Side-chain changes in a nanobody designed against ribonuclease VapC

The target is ribonuclease VapC, or possibly one domain of it: MILADTSIWIDHFRVTNLAVVRAIRERTLVIHPYVIGELALGSLKSRDQTIARLSRFHHLPKVPHDDILKMIETLSLYGRGLGYVDVHLLASCIATANCKLLTRDRRLRETAEQLGIAV

The starting nanobody, numbered sequentially along its chain, is: QVQLQESGGGLVQAGGSLRLSCAASGRTFSTYIMGWFRQAPGKEREFVATINHNGGFRYYTDSVKGRFTISRDNAKNTVYLQMNSLKPDDTAVYYCAAMAKLSFPFSKVEAWDYWGQGTQVTVSS

Computed backbone of the complex, before any changes:
């Protein structure tokens, strides 16, 4: 399974992303509820249709907030320029069998590589 | 609901290598996050390594990074710890552990639901 972050979806909406297209074709693309939330804050074309299409992908489970705080300390994720949603994506990938994170954000990608969950 | 049995412990000279195995029985092994802990004489049980369901996520305590490798074979219901460049300080009873749901901090014994009985590793100088 491949989890695409918000940056990948924004790029895909602007210019077709080949990795996203491949993952859709192979039925390996999954989505995080917080990625949908972040995209929903943007100016979406055909807003209702776009949100409906995103919602049809398999959703990864959210990791509780208290566990996210413990993960930040356990894995020393602080001070790396990661956002709170970024840590949620990392956590949900780790908690899910066969899940890799796809991102264009350098800092998130480097962290995912160190954790063994980068595409 | 899962039973864990370690094997592969023994006596080895410093600089040597040893591979531990942990065989799981019971319900679906592939749904568990697996780990290794160790307990040296007179010390508390300490975290060594963990691996998620398919091996995508692996994490090690600092003292074993680059020397130890955790792996798993879901077809054989087994998790492994390959230990290279062994030091006398690695002498301990090594425990296999499993958790059904990712919980933090996984470096704490309280995060782990199931435990094996342990296997002794002794590293001589």
């Amino acid at each position: 399974m491949i989890l695409a972050d918000t940056s990948i979806w924004i790029d895909h909406f602007r210019v077709t992303n080949l990795a996203v297209v491949r993952a859709i074709r192979e039925r390996t693309l999954v989505i995080h509820p917080y990625v949908i939330g972040e995209l929903a804050l943007g100016s979406l074309k055909s807003r209702d249709q776009t949100i409906a299409r995103l919602s049809r992908f398999h959703h990864l489970p959210k990791v509780p907030h208290d566990d996210i705080l413990k993960m930040i300390e356990t894995l020393s994720l602080y001070g790396r320029g990661l956002g709170y949603v970024d840590v949620h994506l990392l956590a949900s990938c780790i908690a899910t069998a066969n899940c890799k994170l796809l991102t264009r954000d350098r800092r998130l990608r480097e962290t995912a590589e160190q954790l063994g969950i980068a595409v | 609901q899962v039973q864990l049995q370690e094997s592969g412990g023994g006596l080895v000279q410093a600089g040597g290598s040893l591979r531990l195995s942990c065989a799981a029985s019971g319900r679906t092994f592939s749904t568990y996050i697996m780990g290794w802990f160790r307990q040296a004489p007179g010390k508390e049980r300490e975290f060594v390594a963990t691996i998620n369901h398919n091996g995508g996520f692996r994490y090690y305590t600092d003292s074993v990074k680059g020397r130890f490798t955790i792996s798993r074979d879901n077809a054989k219901n087994t998790v492994y710890l390959q230990m290279n460049s062994l030091k006398p300080d690695d002498t301990a009873v090594y425990y296999c552990a499993a958790m059904a749901k990712l919980s933090f901090p996984f470096s704490k014994v309280e995060a782990w639901d199931y435990w094996g009985q342990g296997t002794q590793v002794t590293v001589s100088s």

All structures and outcomes here are computed by a model, and none is measured in an assay.

Variant 1. Against the target, the variant with p.Phe57Asp and p.Phe104Tyr is predicted to perform far worse than the starting design. In that design, binder Phe57 in CDR2 rests on target Ile94 and Leu115, while Phe104 in CDR3 lies against the helical target residues Lys70, Met71, Thr74 and Leu75. The variant has no reliable docked structure. A charge or a hydroxyl may be costly on these largely nonpolar surfaces, but the two changes cannot be judged separately. The starting design remains the current lead.

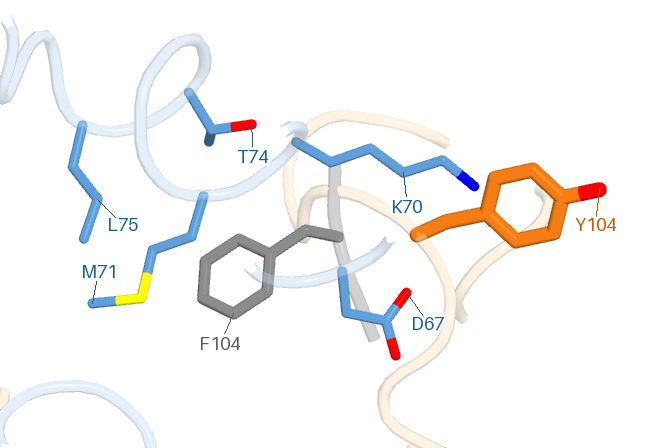
The p.Phe104Tyr change, overlaid on the earlier design's pose, near target Asp67, Lys70, Met71, Thr74 and Leu75, with the old side chain gray, the new one orange and target residues blue. These views use one predicted model apiece and draw its polar contacts as dashes; the text goes by what most predictions agree on, which may be fewer bonds.

Variant 2. Swapping in p.Asn52Gly and p.Leu102Gln is expected to leave the nanobody about as good a binder as the current lead. Binder Asn52 in CDR2 hydrogen-bonds to the backbone of target Ile94, whereas glycine makes no lasting contact. In CDR3, Gln102 covers target Ile94 and Ala95 as leucine does. Elsewhere, binder His53 leaves target Ala95 and binder Asn54 loses its hydrogen bond to target Asn98. In exchange, binder Arg58 forms a backbone-to-backbone hydrogen bond with target Leu115, and binder Phe104 reaches target Ala91 and Ile94. Gains and losses may cancel, and neither change is kept.

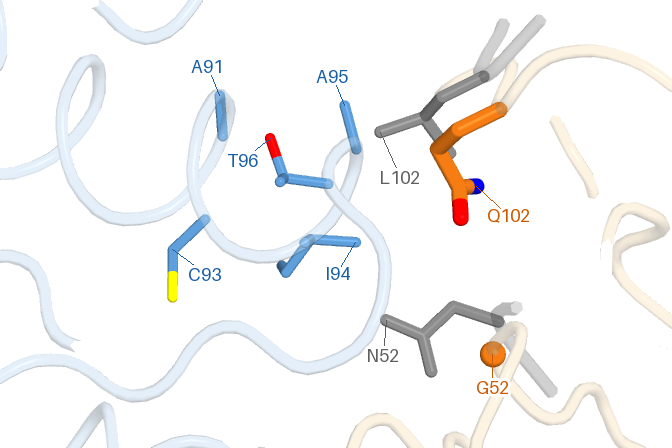
The p.Leu102Gln and p.Asn52Gly changes, with target Ala91, Cys93, Ile94, Ala95 and Thr96.

Variant 3. The pair p.Asn54Leu and p.Ala111Leu is evaluated for its effect on binding, and the prediction is favorable. At binder position 54 in CDR2, leucine gives up the hydrogen bond to target Asn98 but lies against both Ala97 and Asn98 in a target loop. Position 111 in CDR3 has no persistent target contact before or after, and binder Phe106 loses touch with target Leu75. Wider coverage of the loop may make up for the lost bond, although an indirect effect of Leu111 is also possible. Both changes enter the current lead.

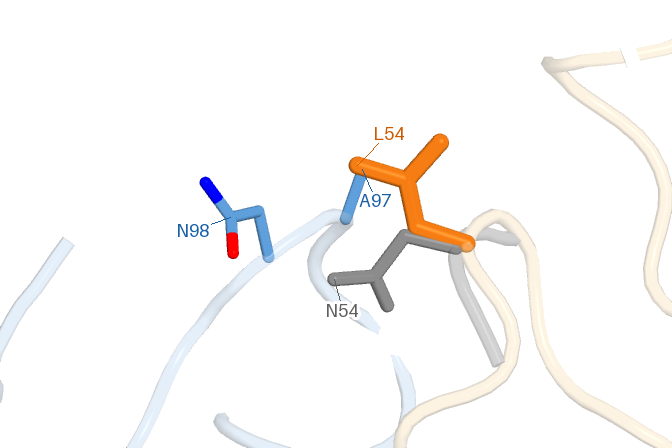
The p.Asn54Leu change beside target Ala97 and Asn98.

Variant 4. If p.Phe57Trp and p.Lys101Phe are introduced, the predicted verdict for binding is severe impairment. In the current lead, binder Phe57 sits against target Leu75, Ile94 and Leu115, while Lys101 in CDR3 only grazes target Pro64. The model cannot place the variant with confidence. Tryptophan may be too bulky for a site that suits a phenyl ring, though the change at 101 could also be responsible. Both are discarded.

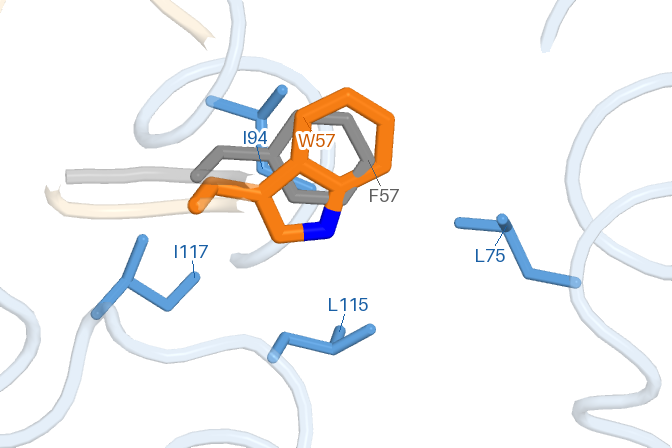
The p.Phe57Trp change among target Leu75, Ile94, Leu115 and Ile117.

Variant 5. The p.Arg58Lys variant is predicted to perform on par with the current lead. Either side chain at this CDR2 position makes only glancing contact with target Leu115. The exchange preserves a positive charge at the margin of the interface, which plausibly explains the lack of effect. Arg58 is retained.

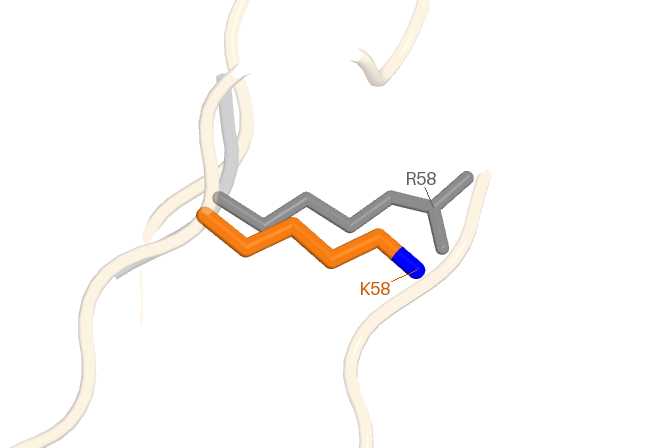
The p.Arg58Lys change, with no target residue close enough to be drawn.

Variant 6. Swapping in p.Gly56Arg and p.Phe104Leu is expected to make the nanobody a much weaker binder. Binder Gly56 in CDR2 just brushes target Lys100, Leu115, Gly116 and Ile117, and Phe104 covers the target helix from Lys70 to Leu75. No dependable complex emerges for the variant. Arginine may crowd its neighbors and be repelled by target Lys100, while leucine offers the helix less surface than a flat ring. Either could account for the loss, and the current lead stands.

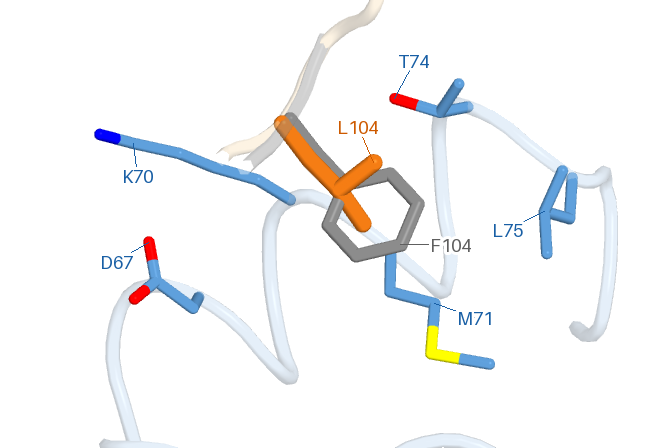
The p.Phe104Leu change, overlaid on the earlier design's pose, with target Asp67, Lys70, Met71, Thr74 and Leu75.

Variant 7. The single change p.Leu102Ile is assessed, and the predicted effect on binding is unfavorable. Both isomers contact target Ile94 and Ala95, so the contacts alone do not explain the decline. Isoleucine branches next to the backbone, which may disturb the packing or the shape of CDR3. That reading fits the tolerance of glutamine in variant 2, since glutamine, like leucine, is unbranched at its beta carbon. Leu102 stays.

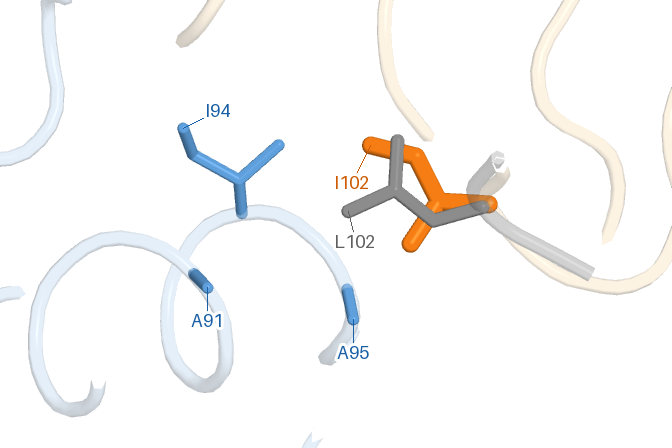
The p.Leu102Ile change facing target Ala91, Ile94 and Ala95.

Variant 8. With p.Asn52Thr and p.Phe57Tyr introduced, the computed verdict is a large impairment. The changes affect the hydrogen bond from binder Asn52 to the backbone of target Ile94 and the neighboring ring against target Leu75, Ile94 and Leu115. The variant's binding position is uncertain. Threonine may be too short for the bond, and tyrosine brings a hydroxyl to a nonpolar site. Variant 2 gives up the same bond without net harm, which casts suspicion on Tyr57 but does not clear Thr52. Neither is adopted.

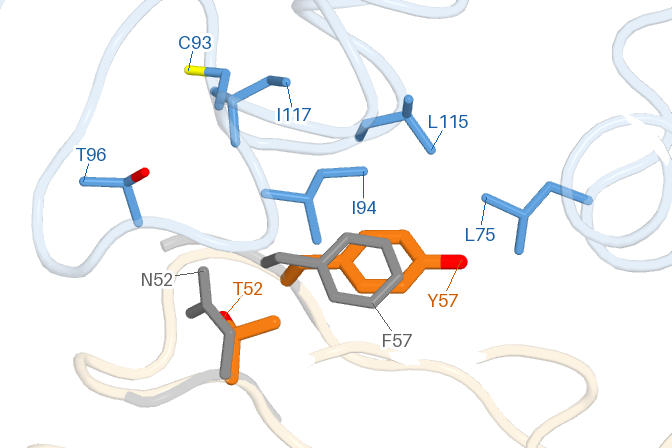
The p.Phe57Tyr and p.Asn52Thr changes, with target Leu75, Cys93, Ile94, Thr96, Leu115 and Ile117.

Variant 9. Against the target, the variant with p.Phe57Val and p.Phe104Tyr is predicted to fare far worse than the current lead. No trustworthy pose is obtained. Valine keeps binder position 57 nonpolar but may be too short to span target Leu75, Ile94 and Leu115. Because Tyr104, which replaces the ring against target Met71 and its neighbors, also appears in variant 1, it could underlie both results. The pair is set aside.

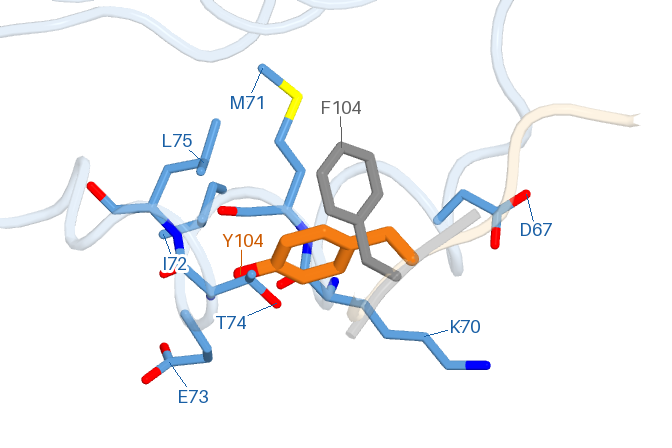
The p.Phe104Tyr change, overlaid on the earlier design's pose, along target Asp67 and Lys70 through Leu75.

Variant 10. Swapping in p.Phe57Ile and p.Tyr59Phe is expected to weaken binding greatly. Binder Tyr59 in CDR2 hydrogen-bonds to the backbone of target Thr74 and leans on target Leu75, which binder Phe57 also touches. The model finds no convincing arrangement for the variant. Phenylalanine lacks the hydroxyl for that bond, and isoleucine lacks the broad face of the ring at 57, so adjoining parts of the interface may suffer together. The current lead is unchanged.

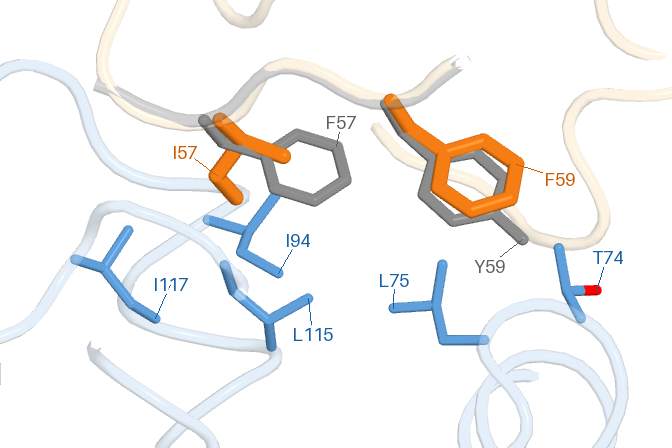
The p.Phe57Ile and p.Tyr59Phe changes, overlaid on the earlier design's pose, with target Thr74, Leu75, Ile94, Leu115 and Ile117.

Variant 11. The combination of p.Leu102Tyr and p.Phe104Leu is evaluated, and the prediction is strongly unfavorable. Neither the contact of binder position 102 with target Ile94 and Ala95 nor that of position 104 with the Met71 helix can be followed, because the variant does not dock reliably. Tyrosine may be too large at 102, and a ring there evidently does not make up for the one removed at 104. Both changes are dropped.

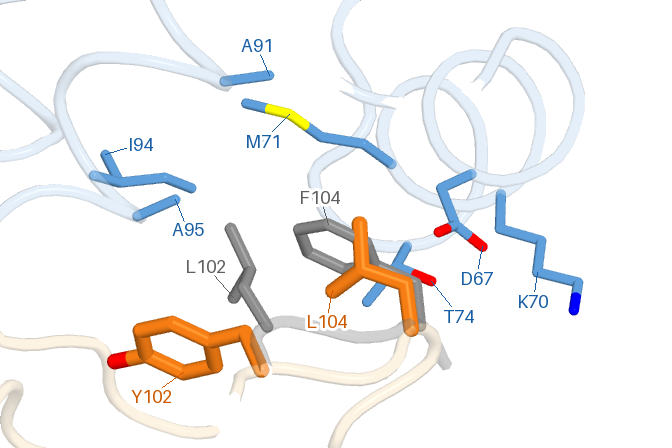
The p.Phe104Leu and p.Leu102Tyr changes, with target Asp67, Lys70, Met71, Thr74, Ala91, Ile94 and Ala95.

Variant 12. If p.Phe104Ile and p.Phe106Leu are introduced, the modelled verdict is a steep loss of binding. In the current lead, these CDR3 rings both touch target Thr74, and Phe104 extends to target Lys70, Met71 and Leu75. The variant lacks a well-defined complex. Its side chains are still hydrophobic, which suggests that size and shape matter on this helix as well as nonpolar character. Both rings are kept.

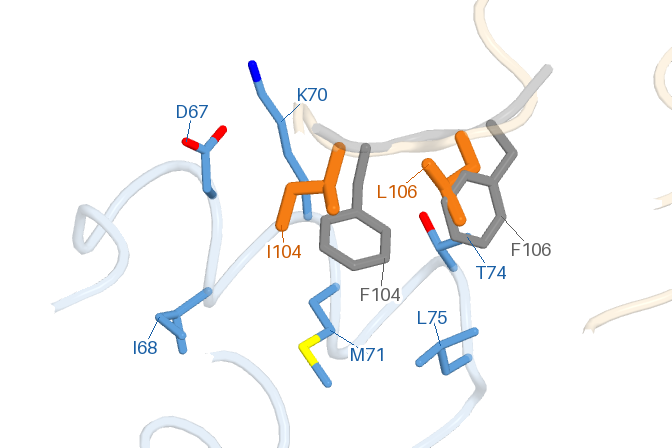
The p.Phe104Ile and p.Phe106Leu changes, overlaid on the earlier design's pose, with target Asp67, Ile68, Lys70, Met71, Thr74 and Leu75.

Variant 13. The variant with p.Phe104Leu and p.Phe106Leu is predicted to perform far below the current lead. Again, no secure pose replaces the packing of the two rings around target Thr74. Leucine at binder position 104 does not rescue the combination, so the branching of isoleucine is unlikely to be the whole explanation for variant 12. Loss of aromatic surface fits both results, without showing which ring matters more. Neither change is carried forward.

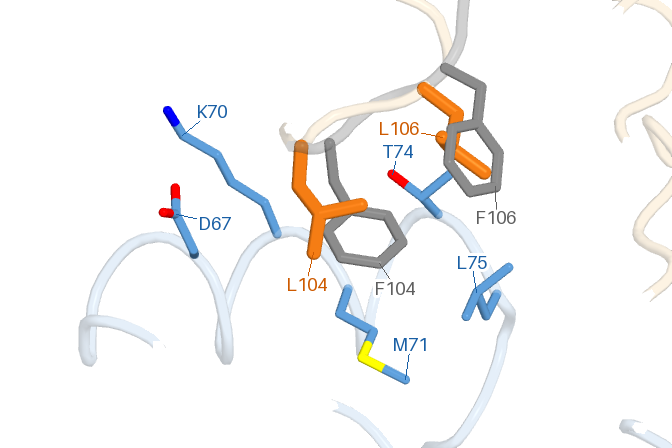
The p.Phe104Leu and p.Phe106Leu changes beside target Asp67, Lys70, Met71, Thr74 and Leu75.

Variant 14. Swapping in p.His53Tyr and p.Phe57Lys is expected to leave a far weaker binder. Binder His53 in CDR2 lies on target Ala95 and Ala97, and Phe57 on target Leu75, Ile94 and Leu115. The variant cannot be positioned with any certainty. Lysine would put a charge among hydrocarbon side chains, and tyrosine may overfill the space by the alanines. Their separate effects are unknown, and the current lead holds.

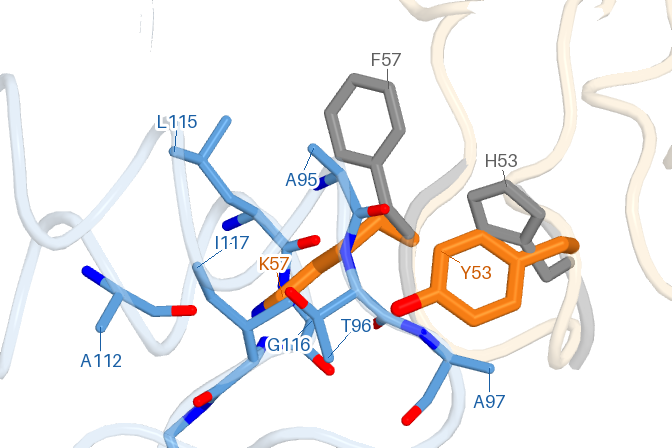
The p.Phe57Lys and p.His53Tyr changes, overlaid on the earlier design's pose, near target Ala95, Thr96, Ala97, Leu115 and Ile117.

Variant 15. The pair p.Ile33Leu and p.Leu54Asp is assessed for binding, and the prediction is strongly favorable. Binder position 33 in CDR1 makes no sustained target contact with either residue. At 54, aspartate gives up leucine's contact with target Ala97, stays against Asn98 and gains a hydrogen bond to its backbone. A carboxylate is a strong acceptor and may also benefit from nearby target Lys100, advantages that the original asparagine would not fully share. Leu33 could still contribute indirectly. Both changes join the current lead.

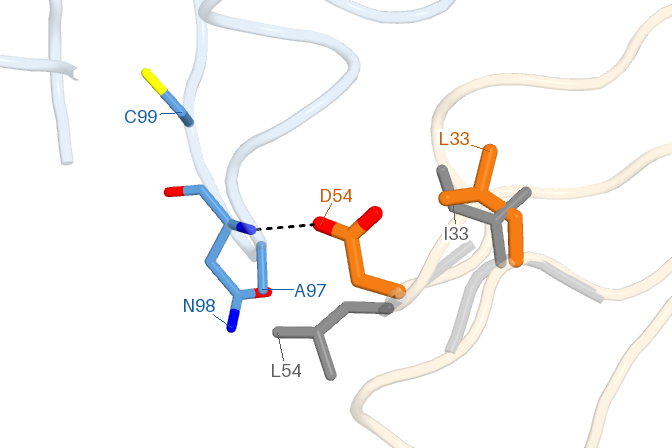
The p.Leu54Asp and p.Ile33Leu changes, with target Ala97, Asn98 and Cys99.

Variant 16. If p.His53Leu is introduced, the predicted verdict for binding is improvement. Leucine contacts target Ala95 and Ala97 as histidine does, but its hydrocarbon side chain probably suits their methyl groups better than a polar ring. Contacts also grow in CDR3: binder Leu102 reaches target Ala91, and binder Phe104 now lies against target Asp67 and hydrogen-bonds to it through its own backbone. The gain belongs to this single change, which is carried into the current lead.

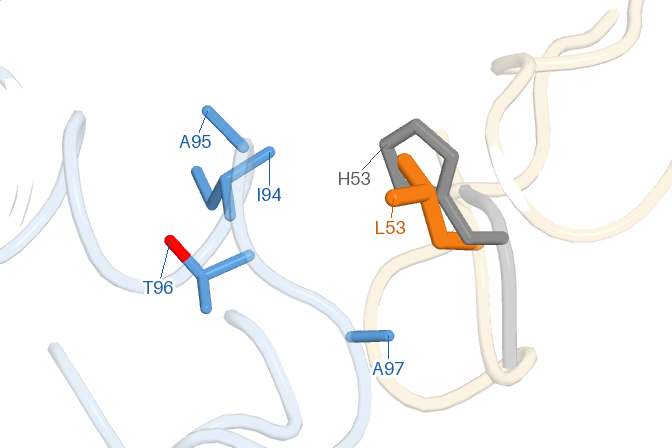
The p.His53Leu change beside target Ile94, Ala95, Thr96 and Ala97.

Variant 17. Against the target, the p.Tyr59Ile variant is predicted to perform worse than the current lead. Isoleucine still touches target Leu75 but loses both tyrosine's packing on target Thr74 and its hydrogen bond to that residue's backbone. Binder Phe104 also loses its bond and packing with target Asp67. The reach and hydroxyl of tyrosine probably help seat the nanobody on this helix, consistent with variant 10, which also lacks the hydroxyl. Tyr59 is retained.

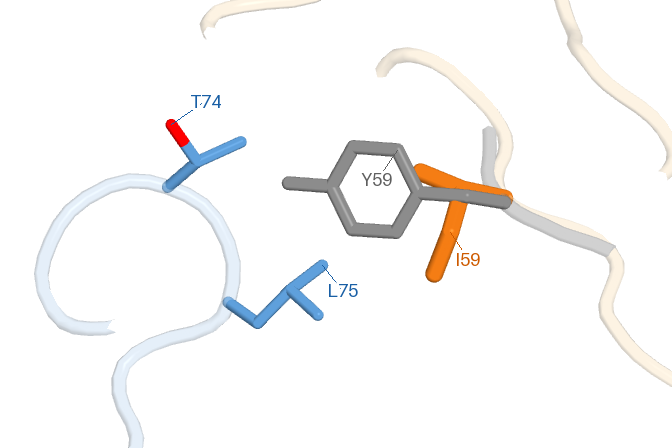
The p.Tyr59Ile change next to target Thr74 and Leu75.

The best design overall is variant 16, which differs from the start by p.Ile33Leu, p.His53Leu, p.Asn54Asp and p.Ala111Leu. It is predicted to bind far better than the starting design, and its interface is modelled with confidence, including a salt bridge between binder Asp54 and target Lys100.

Its sequence is: QVQLQESGGGLVQAGGSLRLSCAASGRTFSTYLMGWFRQAPGKEREFVATINLDGGFRYYTDSVKGRFTISRDNAKNTVYLQMNSLKPDDTAVYYCAAMAKLSFPFSKVELWDYWGQGTQVTVSS

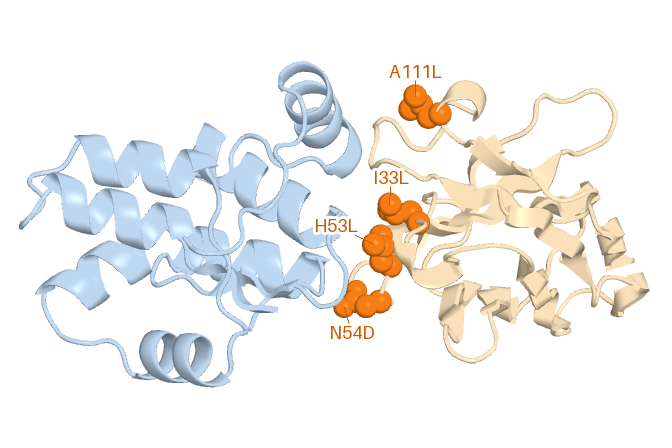
The whole final complex, with the target pale blue, the binder pale orange and the side chains that differ from the start as orange spheres.

For this target, the predictions favor a nonpolar core supported by well-placed polar groups. They favor phenylalanine at binder position 57, against target Leu75, Ile94 and Leu115, and at 104, along the helix from target Asp67 to Leu75. Every variant that replaces either ring fares far worse, although each also carries a second change. Leucine is preferred to histidine at binder position 53, over target Ala95 and Ala97, and to isoleucine at 102, over target Ala91, Ile94 and Ala95.

Among the polar groups, the predictions favor tyrosine at binder position 59 for the backbone of target Thr74, and aspartate at 54 for target Asn98 and Lys100, though aspartate is only tested together with Leu33. Binder Asn52 bonds to the backbone of target Ile94 but appears dispensable in one combination. Position 58 accepts lysine or arginine, and the contributions of Leu33 and Leu111 remain unresolved. The predictions argue against charge, added hydroxyls or altered size at 57 and 104, beta branching at 102, and loss of the tyrosine at 59.